# Substitutions in an antibody Fv modelled against a Rhodanobacter TlpA disulfide reductase family protein

Target, a TlpA disulfide reductase family protein from Rhodanobacter: MLAAAVGGYVQHRLQNVTAAPDDSVMASSVIGQPLPALSLPDLDGKLHRLSDYRGHRVLINFWASWCLPCLQEMPALVKVQQNFGDHGPIVVGIAMDEPVHVRAFLAVHPVNYPILVGKRDAPSTSLILGNRRQNLPYSVLVGDDGRILATHEGAMTLEQMASWLSP

Starting Fv, with heavy (HC) and light (LC) chains each numbered sequentially: VH: QVQLQETGGGLVQPGASMKLSCKASGFTFSVSLIYWVRQRPGQGLEWVAWIFVPRGSTDYNDKVKGRATITRDTSSNTAYLQMSSLTSEDTAVYYCARDLPGDEYWGQGTTVTVSS VL: DIVLTQTPLTLPVSPGQRATISCRASQSVTKKGINYLQWYQQKPGQPPKLLVYWASKLQSGVPARFSGSGSGTDFTLTIHPVEPEDFATYFCQQDLDNRYTFGGGTKLEIK

Predicted structure:
């Protein structure tokens, strides 16, 4: 682990990371699977189970306050949630960031959907949901039965978000 | 280029019905929220109705509820506003608009005149 | 529905000066920290043009001399400096809970 850079530590490969599947295989392997059993805290420290959103079509948005494309897409996430209303599909933001930075950002740029704090240690919360490259933003569509229907690497437009959340 | 084109205005008699069209181009109509706003001569703006095209959900100003129907046709990228039992209070320029933060767009409007 | 009251109804100013337009809502238009309050500009014979959304965010292509502020029930549009093309009527609008209402308008007139 810490000897990762070893020996060659400049070219380290700690884990069996070199045997990892291709990114496309990894992304495909989560589609159709049930959403893993995960509990994540909100910014007040209250734990939420991701399965508690069952019954709703869910757009899970992985983001961070330092991620410019994430921030540029957030107004669209707010608007799409507003358009679908309180009883329809749900946007859920999972911040891959320190809670203090997330609170500071949201104090100036609030959102109308739940924000949870993801785990950034291996395996990170976004990796568990198929983000093999661990780039942000990363989005996951979950059906009302709790199965992963699609994933998206990079920013989404409001049109793409609305299309995802429309059955 | 984003465009919204209203048609269907004109002179109508009191008690008649009208159907206005809002034809969209240059954006993805099927995932949009489209709304109608009217403006009586010399007066301010008044929201009439909206339709959220993906779900077909709608809402209406109470002043027109019961006699207005907003619909969409995704094959022609067109939203429609139909109103019945028209009175002189319905005389206005009717605008359609796409509701999108940071990139909202309005049509040029179509004039409806209700007179006997 | 939420009533929006604008003051003043008419605002005479000279180019180069500051214009301040107020909008008061009959109840709060803030929900989960978002201010559901917009500002529009309308010139005669033209459709309204969105200037500001969510109280303080500028629509794409709107000059920085326009700014919005406020929360809850009290909101302000400021134009500084006023340019000749800014003489128009200004409306506030709210869309809380997707039920839209407009203020009565403020006519910005050349002094």
């Amino acid at each position: 682990m810490l000897a990762a850079a070893v020996g060659g530590y400049v070219q380290h490969r700690l884990q069996n990371v070199t045997a990892a599947p291709d990114d496309s295989v990894m992304a495909s392997s989560v589609i159709g699977q049930p959403l893993p059993a995960l509990s994540l805290p909100d910014l007040d420290g209250k734990l939420h189970r991701l399965s508690d959103y069952r019954g709703h079509r869910v757009l899970i948005n992985f983001w961070a306050s330092w991620c410019l494309p994430c921030l540029q897409e957030m107004p669209a996430l707010v608007k799409v949630q507003q358009n679908f209303g309180d009883h329809g599909p749900i946007v859920v933001g999972i911040a891959m960031d320190e809670p203090v930075h997330v609170r500071a950002f949201l104090a100036v740029h609030p959102v109308n959907y739940p924000i949870l704090v993801g785990k950034r240690d291996a395996p990170s919360t976004s990796l568990i949901l198929g983000n093999r490259r661990q780039n942000l933003p990363y989005s996951v569509l979950v059906g009302d039965d709790g199965r992963i229907l699609a994933t998206h690497e990079g920013a989404m437009t409001l049109e793409q978000m609305a299309s995802w959340l429309s059955p | 280029q984003v465009q919204l084109q209203e048609t269907g205005g004109g002179l109508v008699q009191p008690g008649a019905s009208m159907k206005l069209s809002c034809k969209a181009s240059g954006f993805t109509f099927s995932v949009s929220l489209i709304y109608w706003v009217r403006q009586r001569p010399g007066q301010g703006l008044e929201w009439v109705a909206w339709i959220f095209v993906p779900r077909g959900s709608t809402d209406y100003n109470d002043k027109v509820k019961g006699r207005a129907t907003i619909t969409r046709d995704t094959s022609s990228n067109t939203a429609y506003l139909q109103m019945s039992s028209l009175t002189s209070e319905d005389t206005a320029v009717y605008y359609c608009a796409r509701d999108l933060p940071g990139d909202e767009y309005w049509g040029q409007g179509t004039t409806v005149t209700v007179s006997s | 529905d939420i009533v929006l009251t604008q003051t003043p109804l008419t605002l005479p100013v000279s180019p180069g000066q500051r214009a301040t337009i107020s909008c008061r809502a009959s109840q709060s238009v803030t929900k989960k920290g978002i201010n559901y309050l917009q500002w529009y500009q309308q010139k005669p014979g033209q459709p309204p043009k969105l200037l500001v959304y969510w109280a303080s965010k500028l629509q794409s292509g709107v000059p920085a001399r326009f700014s919005g502020s406020g929360s809850g029930t009290d909101f302000t549009l400021t134009i500084h400096p006023v340019e000749p093309e800014d003489f128009a009527t200004y409306f506030c609008q709210q869309d809380l809970d997707n039920r839209y209402t407009f203020g009565g308008g403020t006519k910005l007139e050349i002094k």

All structures and binding changes were computed by structure prediction, and none was measured.

## LC Lys32→Ser

LC Lys32→Ser, in CDR-L1, left predicted affinity essentially unchanged from the starting design. The lysine had packed against target Asn112 and hydrogen-bonded to its backbone, whereas serine only grazed the Pro110–Asn112 loop. The salt bridge from LC Lys31 to target Asp86 also disappeared, so both interactions appeared dispensable. The starting design remained the running best.

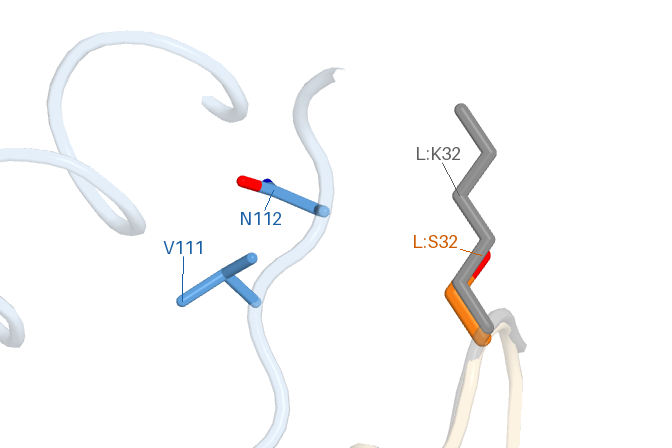
LC Lys32→Ser beside target Val111 and Asn112, with the old side chain in gray, the new one in orange and target residues in blue. The close-ups each come from a single predicted structure, whose polar contacts are dashed; the text follows the consensus of the predictions, so the two can differ.

## LC Lys32→Ile and LC Asn98→Ser

Combining LC Lys32→Ile with LC Asn98→Ser was predicted to weaken binding greatly. Isoleucine lost the Asn112 contacts, and in CDR-L3, serine gave up the hydrogen bonds from Asn98 to the side chain and backbone of target Gln82. The Asp86 salt bridge and a backbone hydrogen bond between HC Thr28 and target Glu159 were also lost. Since position 32 had tolerated serine, the Gln82 bonds were the likelier cost, although neither substitution was isolated. Both were dropped.

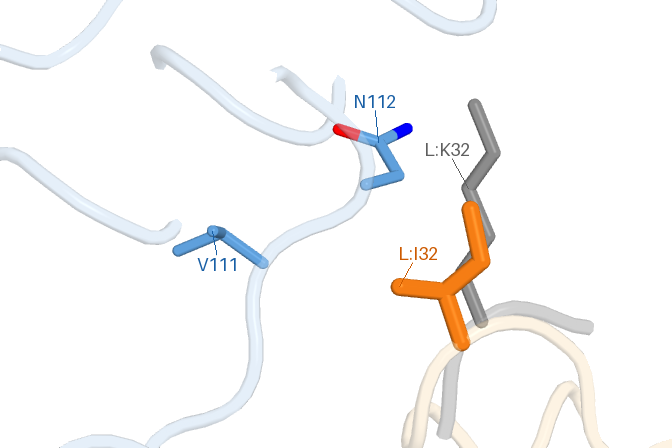
LC Lys32→Ile beside target Val111 and Asn112.

## HC Val31→Thr

Predicted affinity increased with HC Val31→Thr, in CDR-H1. Valine had rested on Glu159, Ala162 and Ser163 of a target helix, and threonine kept the latter two. Exchanging a methyl for a hydroxyl may have suited this partly polar surface, but no new hydrogen bond accounted for the gain. This design became the running best.

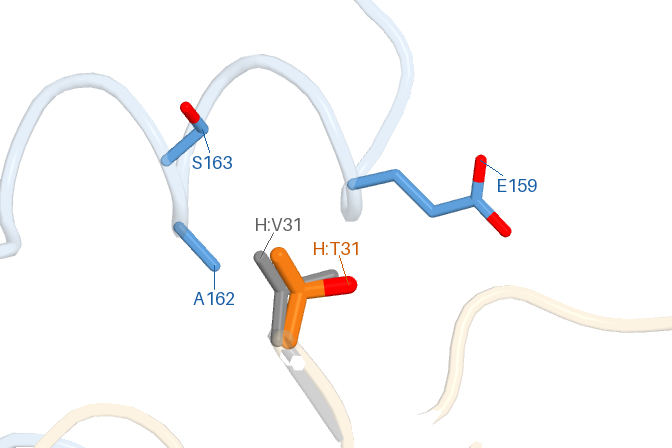
HC Val31→Thr beside target Glu159, Ala162 and Ser163.

## HC Arg55→Asn and HC Pro101→Thr

HC Arg55→Asn with HC Pro101→Thr was computed to be favorable. In CDR-H2, arginine had lain against target Phe84. The shorter asparagine met target Pro167 instead, while neighboring HC Pro54 moved into contact with Phe84, possibly a better fit for the aromatic ring. In CDR-H3, threonine packed against target Lys79 as proline had, and HC Thr28 lost its hydrogen bonds to Glu159. The individual contributions were unresolved, and both substitutions were carried forward.

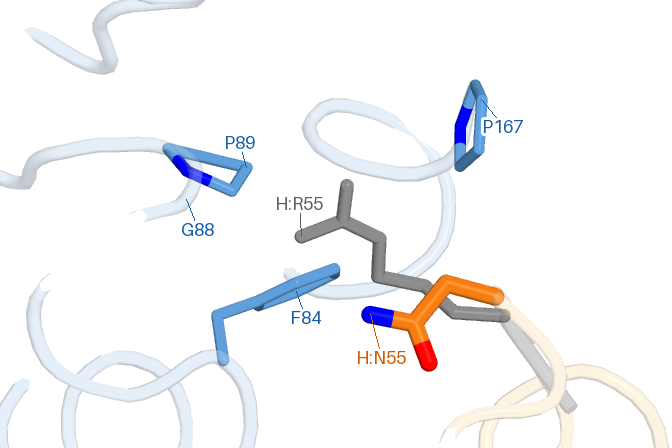
HC Arg55→Asn near target Phe84 and Pro167.

## HC Asn55→Leu and LC Tyr36→His

Computed binding went down with HC Asn55→Leu and LC Tyr36→His. Leucine added Phe84 to the existing Pro167 contact. Histidine, smaller than the CDR-L1 tyrosine that had packed against Gln82, scarcely reached that residue, and HC Leu33 lost contact with target Asn83. Looser packing along this target helix may have been responsible. The pair was not retained.

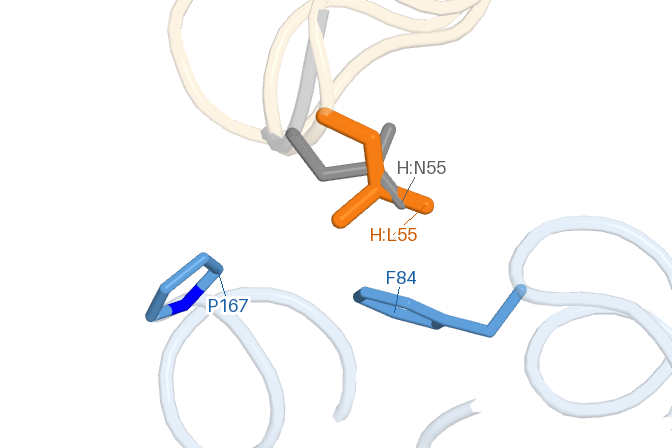
HC Asn55→Leu near target Phe84 and Pro167.

## LC Tyr36→Asp

LC Tyr36→Asp alone was expected to reduce affinity sharply. The short carboxylate side chain made only marginal contact with Gln82, and LC Asp95 lost its hydrogen bond to the same residue. The tyrosine ring therefore probably helped hold Gln82 among its polar partners. Tyrosine was kept.

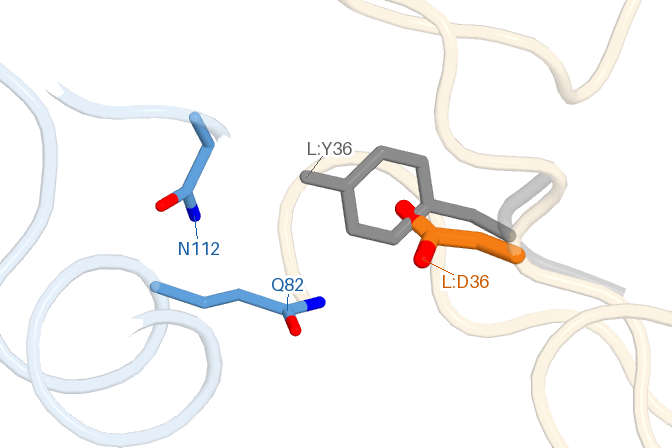
LC Tyr36→Asp near target Gln82 and Asn112.

## HC Asp99→Pro and LC Ile34→Thr

HC Asp99→Pro with LC Ile34→Thr was computed to be highly unfavorable, and the complex could not be modelled with confidence. Asp99, in CDR-H3, had formed a salt bridge with Lys79, while Ile34, in CDR-L1, had covered target Val78 and the Pro110–Asn112 loop. Proline removes the charge and constrains the backbone, and threonine offers less nonpolar surface. Either could have been responsible, and both were discarded.

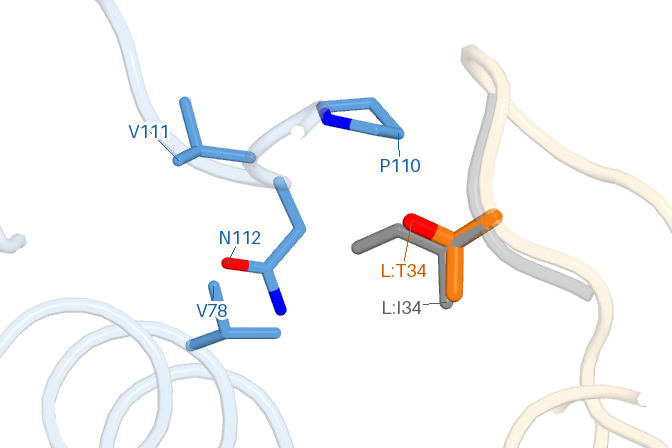
LC Ile34→Thr, with the variant overlaid on the earlier design's pose, near target Val78, Pro110, Val111 and Asn112.

## HC Asn55→His

A large decrease in predicted affinity followed HC Asn55→His. Histidine left Pro167 for Phe84, which lost its contact with HC Pro54, and LC Lys32 no longer hydrogen-bonded to Asn112. The ring may have displaced the proline from a favorable position. The running best was unchanged.

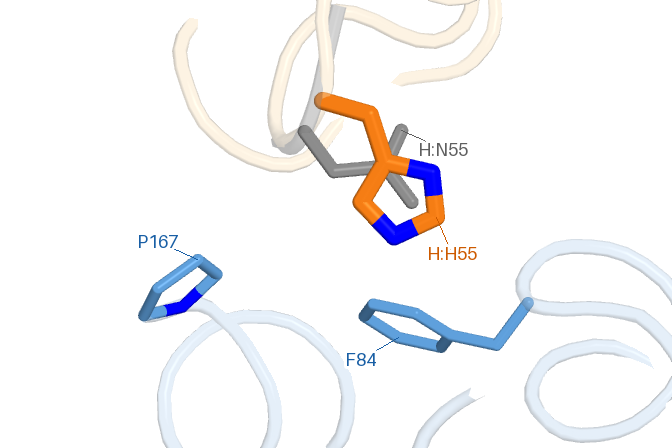
HC Asn55→His near target Phe84 and Pro167.

## HC Asn55→Val and LC Lys32→Glu

Together, HC Asn55→Val and LC Lys32→Glu were predicted to weaken binding. Valine, like leucine, touched Phe84 as well as Pro167. Glutamate stayed against Asn112 without the backbone hydrogen bond. Because that bond had been dispensable earlier, the charge reversal or the branched valine seemed a more plausible cause. Neither was adopted.

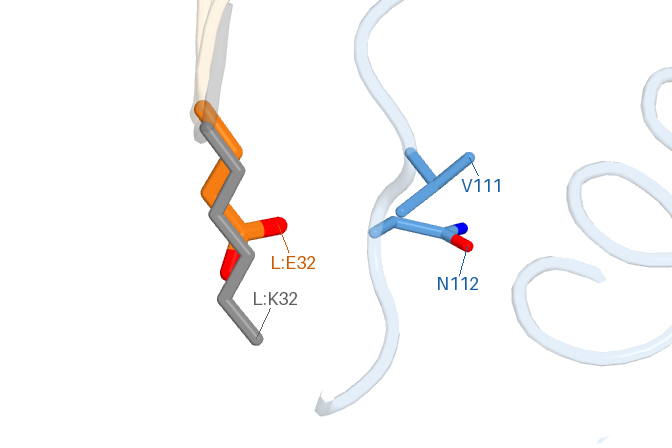
LC Lys32→Glu beside target Val111 and Asn112.

## LC Tyr36→Phe and LC Asp95→Glu

Predicted affinity decreased when LC Tyr36→Phe accompanied LC Asp95→Glu. Phenylalanine preserved the packing against Gln82. In CDR-L3, glutamate kept the Lys79 salt bridge, but the hydrogen bond to Gln82 now involved backbone. The missing hydroxyl or the longer acid may have disturbed the local geometry, though such similar contacts explained little. The pair was set aside.

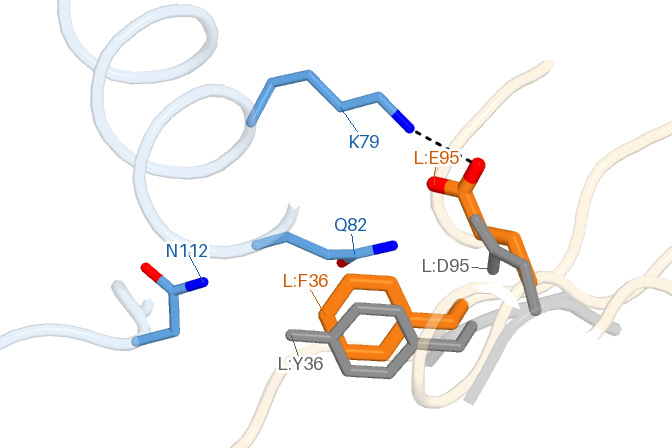
LC Asp95→Glu and LC Tyr36→Phe near target Lys79, Gln82 and Asn112.

## HC Leu100→Arg and HC Thr101→Leu

The CDR-H3 substitutions HC Leu100→Arg and HC Thr101→Leu were expected to enhance affinity. Position 100 exchanged packing against target Leu158 for a salt bridge with Glu159. Leu101 stayed against Lys79, whose aliphatic stem can suit a nonpolar partner. These changes apparently outweighed the loss of the LC Asp95–Lys79 salt bridge and the LC Ile34–Val78 contact, although neither substitution could be credited alone. This design became the running best.

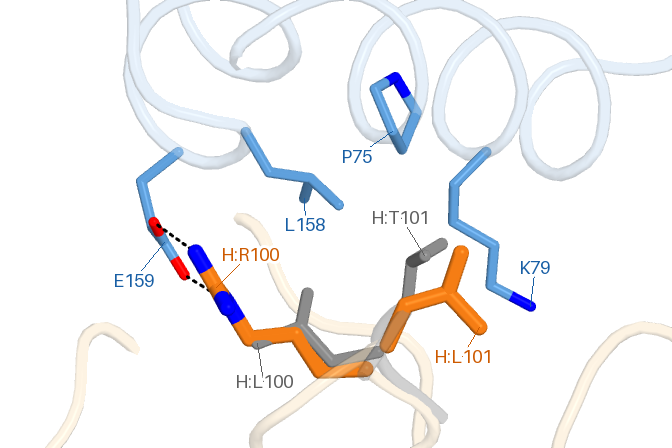
HC Thr101→Leu and HC Leu100→Arg near target Pro75, Lys79, Leu158 and Glu159.

## LC Lys32→Met

Computed binding held about level with LC Lys32→Met. Methionine maintained the packing against Asn112 but not the hydrogen bond. As with serine, this suggested that the positive charge contributed little. The substitution was not carried forward.

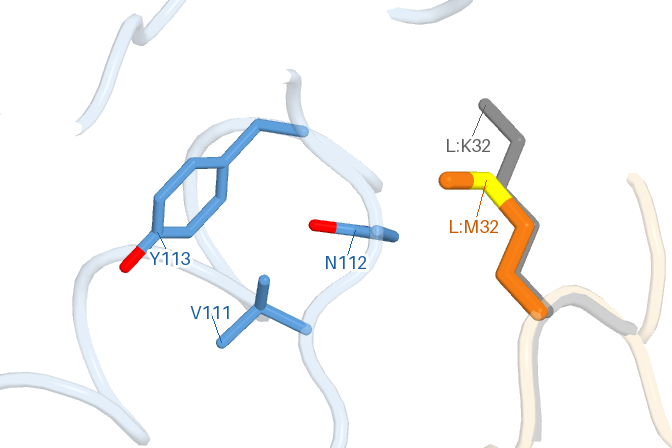
LC Lys32→Met beside target Val111, Asn112 and Tyr113.

## HC Pro54→Lys

HC Pro54→Lys was computed to be strongly unfavorable. Lysine lay against target Ser166 instead of Phe84, and the HC contacts of Thr31 with Ala162, Phe52 with Asn83 and Asn55 with Pro167 were lost. LC Tyr36 gained a hydrogen bond to Asn112 and LC Trp54 reached Lys79, but LC Asp97 approached the like-charged target Asp86. Such widespread changes suggested that the Fv had shifted without the rigid proline, which was retained.

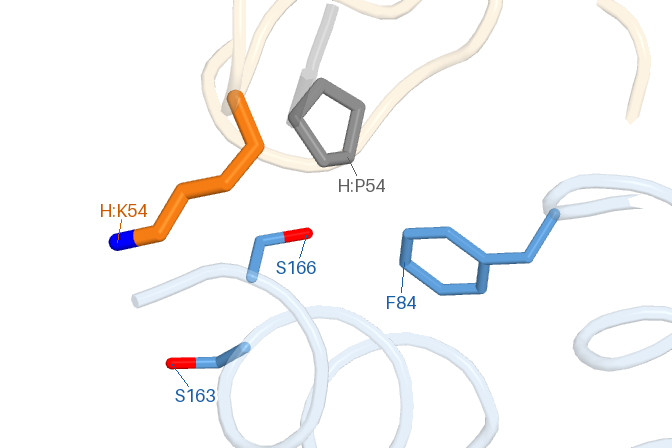
HC Pro54→Lys near target Phe84, Ser163 and Ser166.

## LC Ile34→Tyr

With LC Ile34→Tyr, computed binding went down steeply. Tyrosine kept Pro110 and Val111, reached Val78 and hydrogen-bonded to the Pro110 backbone, but lost Asn112. LC Asp97 again came close to Asp86. The bulky ring may have pushed the LC into a poorer position despite its new contacts. Isoleucine was kept.

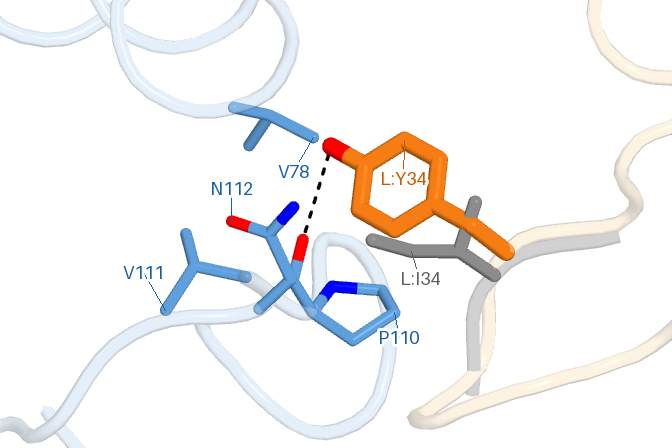
LC Ile34→Tyr near target Val78, Pro110, Val111 and Asn112.

## HC Pro54→Asp

HC Pro54→Asp was predicted to weaken binding severely and yielded no reliable binding mode. With both charges disfavored here, the likely requirement was proline's nonpolar contact with Phe84, its constraint on CDR-H2, or both. The running best stood.

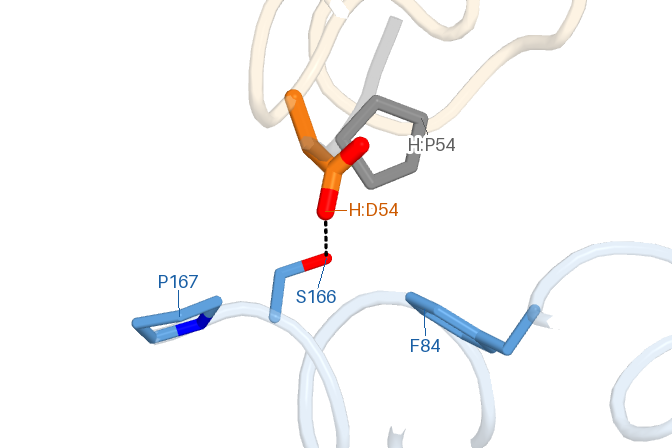
HC Pro54→Asp near target Phe84, Ser166 and Pro167.

## HC Leu101→Phe and LC Asn98→Val

HC Leu101→Phe combined with LC Asn98→Val was expected to reduce affinity greatly. Phenylalanine extended the packing from Lys79 to target Pro75, Ala76 and Leu158. Valine hardly touched Gln82 and lost the asparagine's hydrogen bonds, although LC Asp95 gained a backbone hydrogen bond to that residue. The result echoed the earlier replacement of Asn98, but crowding by phenylalanine could not be excluded. Both substitutions were dropped.

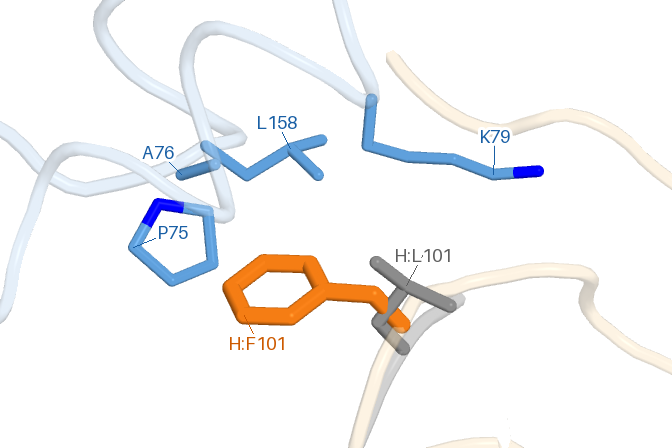
HC Leu101→Phe near target Pro75, Ala76, Lys79 and Leu158.

## HC Thr31→Ile and HC Asn55→Asp

Predicted affinity decreased sharply with HC Thr31→Ile and HC Asn55→Asp. Threonine had by now been touching Glu159, Ala162 and Ser163, and isoleucine lost Ser163. Aspartate stayed against Pro167. Extra bulk on the helix or a negative charge near the target chain's end may have been costly, but the contacts did not account for so large a change. Neither was kept.

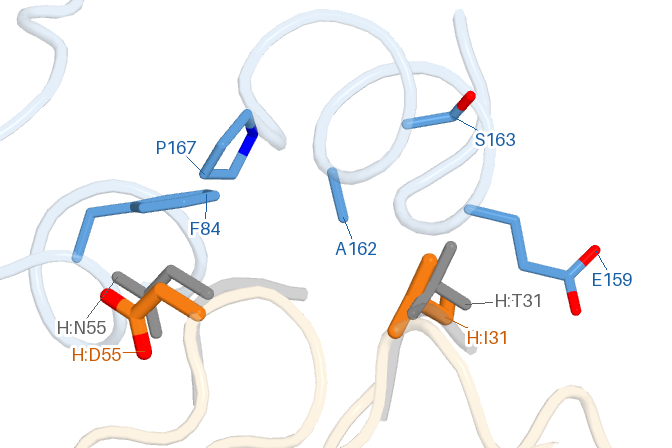
HC Thr31→Ile and HC Asn55→Asp near target Phe84, Glu159, Ala162, Ser163 and Pro167.

## Overall best design

The best design carried HC Val31→Thr, Arg55→Asn, Leu100→Arg and Pro101→Leu (by way of threonine), with the LC unchanged. Its interface was modelled with confidence, and its predicted affinity was far higher than at the start.

Sequence: VH: QVQLQETGGGLVQPGASMKLSCKASGFTFSTSLIYWVRQRPGQGLEWVAWIFVPNGSTDYNDKVKGRATITRDTSSNTAYLQMSSLTSEDTAVYYCARDRLGDEYWGQGTTVTVSS VL: DIVLTQTPLTLPVSPGQRATISCRASQSVTKKGINYLQWYQQKPGQPPKLLVYWASKLQSGVPARFSGSGSGTDFTLTIHPVEPEDFATYFCQQDLDNRYTFGGGTKLEIK

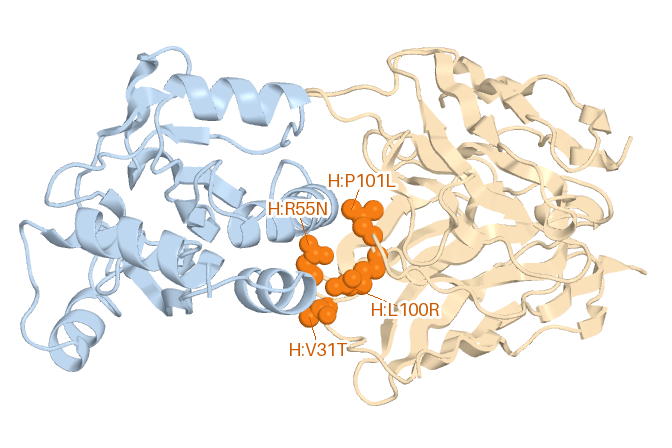
The final complex, with the target in pale blue, the binder in pale orange and side chains that differ from the start as orange spheres.

## What the predictions favored against this target

On the target helix bearing Lys79, the predictions favored an acid at HC 99 and an aliphatic residue at HC 101 against that lysine, with LC Tyr36, Asp95 and Asn98 surrounding Gln82. Phe84 was best served by HC Phe52 and the compact, rigid HC Pro54, while a small neutral amide at HC 55 met Pro167. On the other helix, the favored arrangement placed HC Arg100 opposite Glu159 and the small, polar HC Thr31 against Ala162 and Ser163. The Pro110–Asn112 loop suited a medium-sized aliphatic residue at LC 34, whereas LC 32 tolerated serine or methionine. Several of these preferences rested on paired substitutions and remained tentative.

The predictions disfavored charge at HC 54, histidine at HC 55, tyrosine at LC 34 and aspartate at LC 36. They also argued against losing the hydrogen bonds to Gln82 or drawing LC Asp97 toward target Asp86. Additional contacts alone did not ensure stronger predicted binding.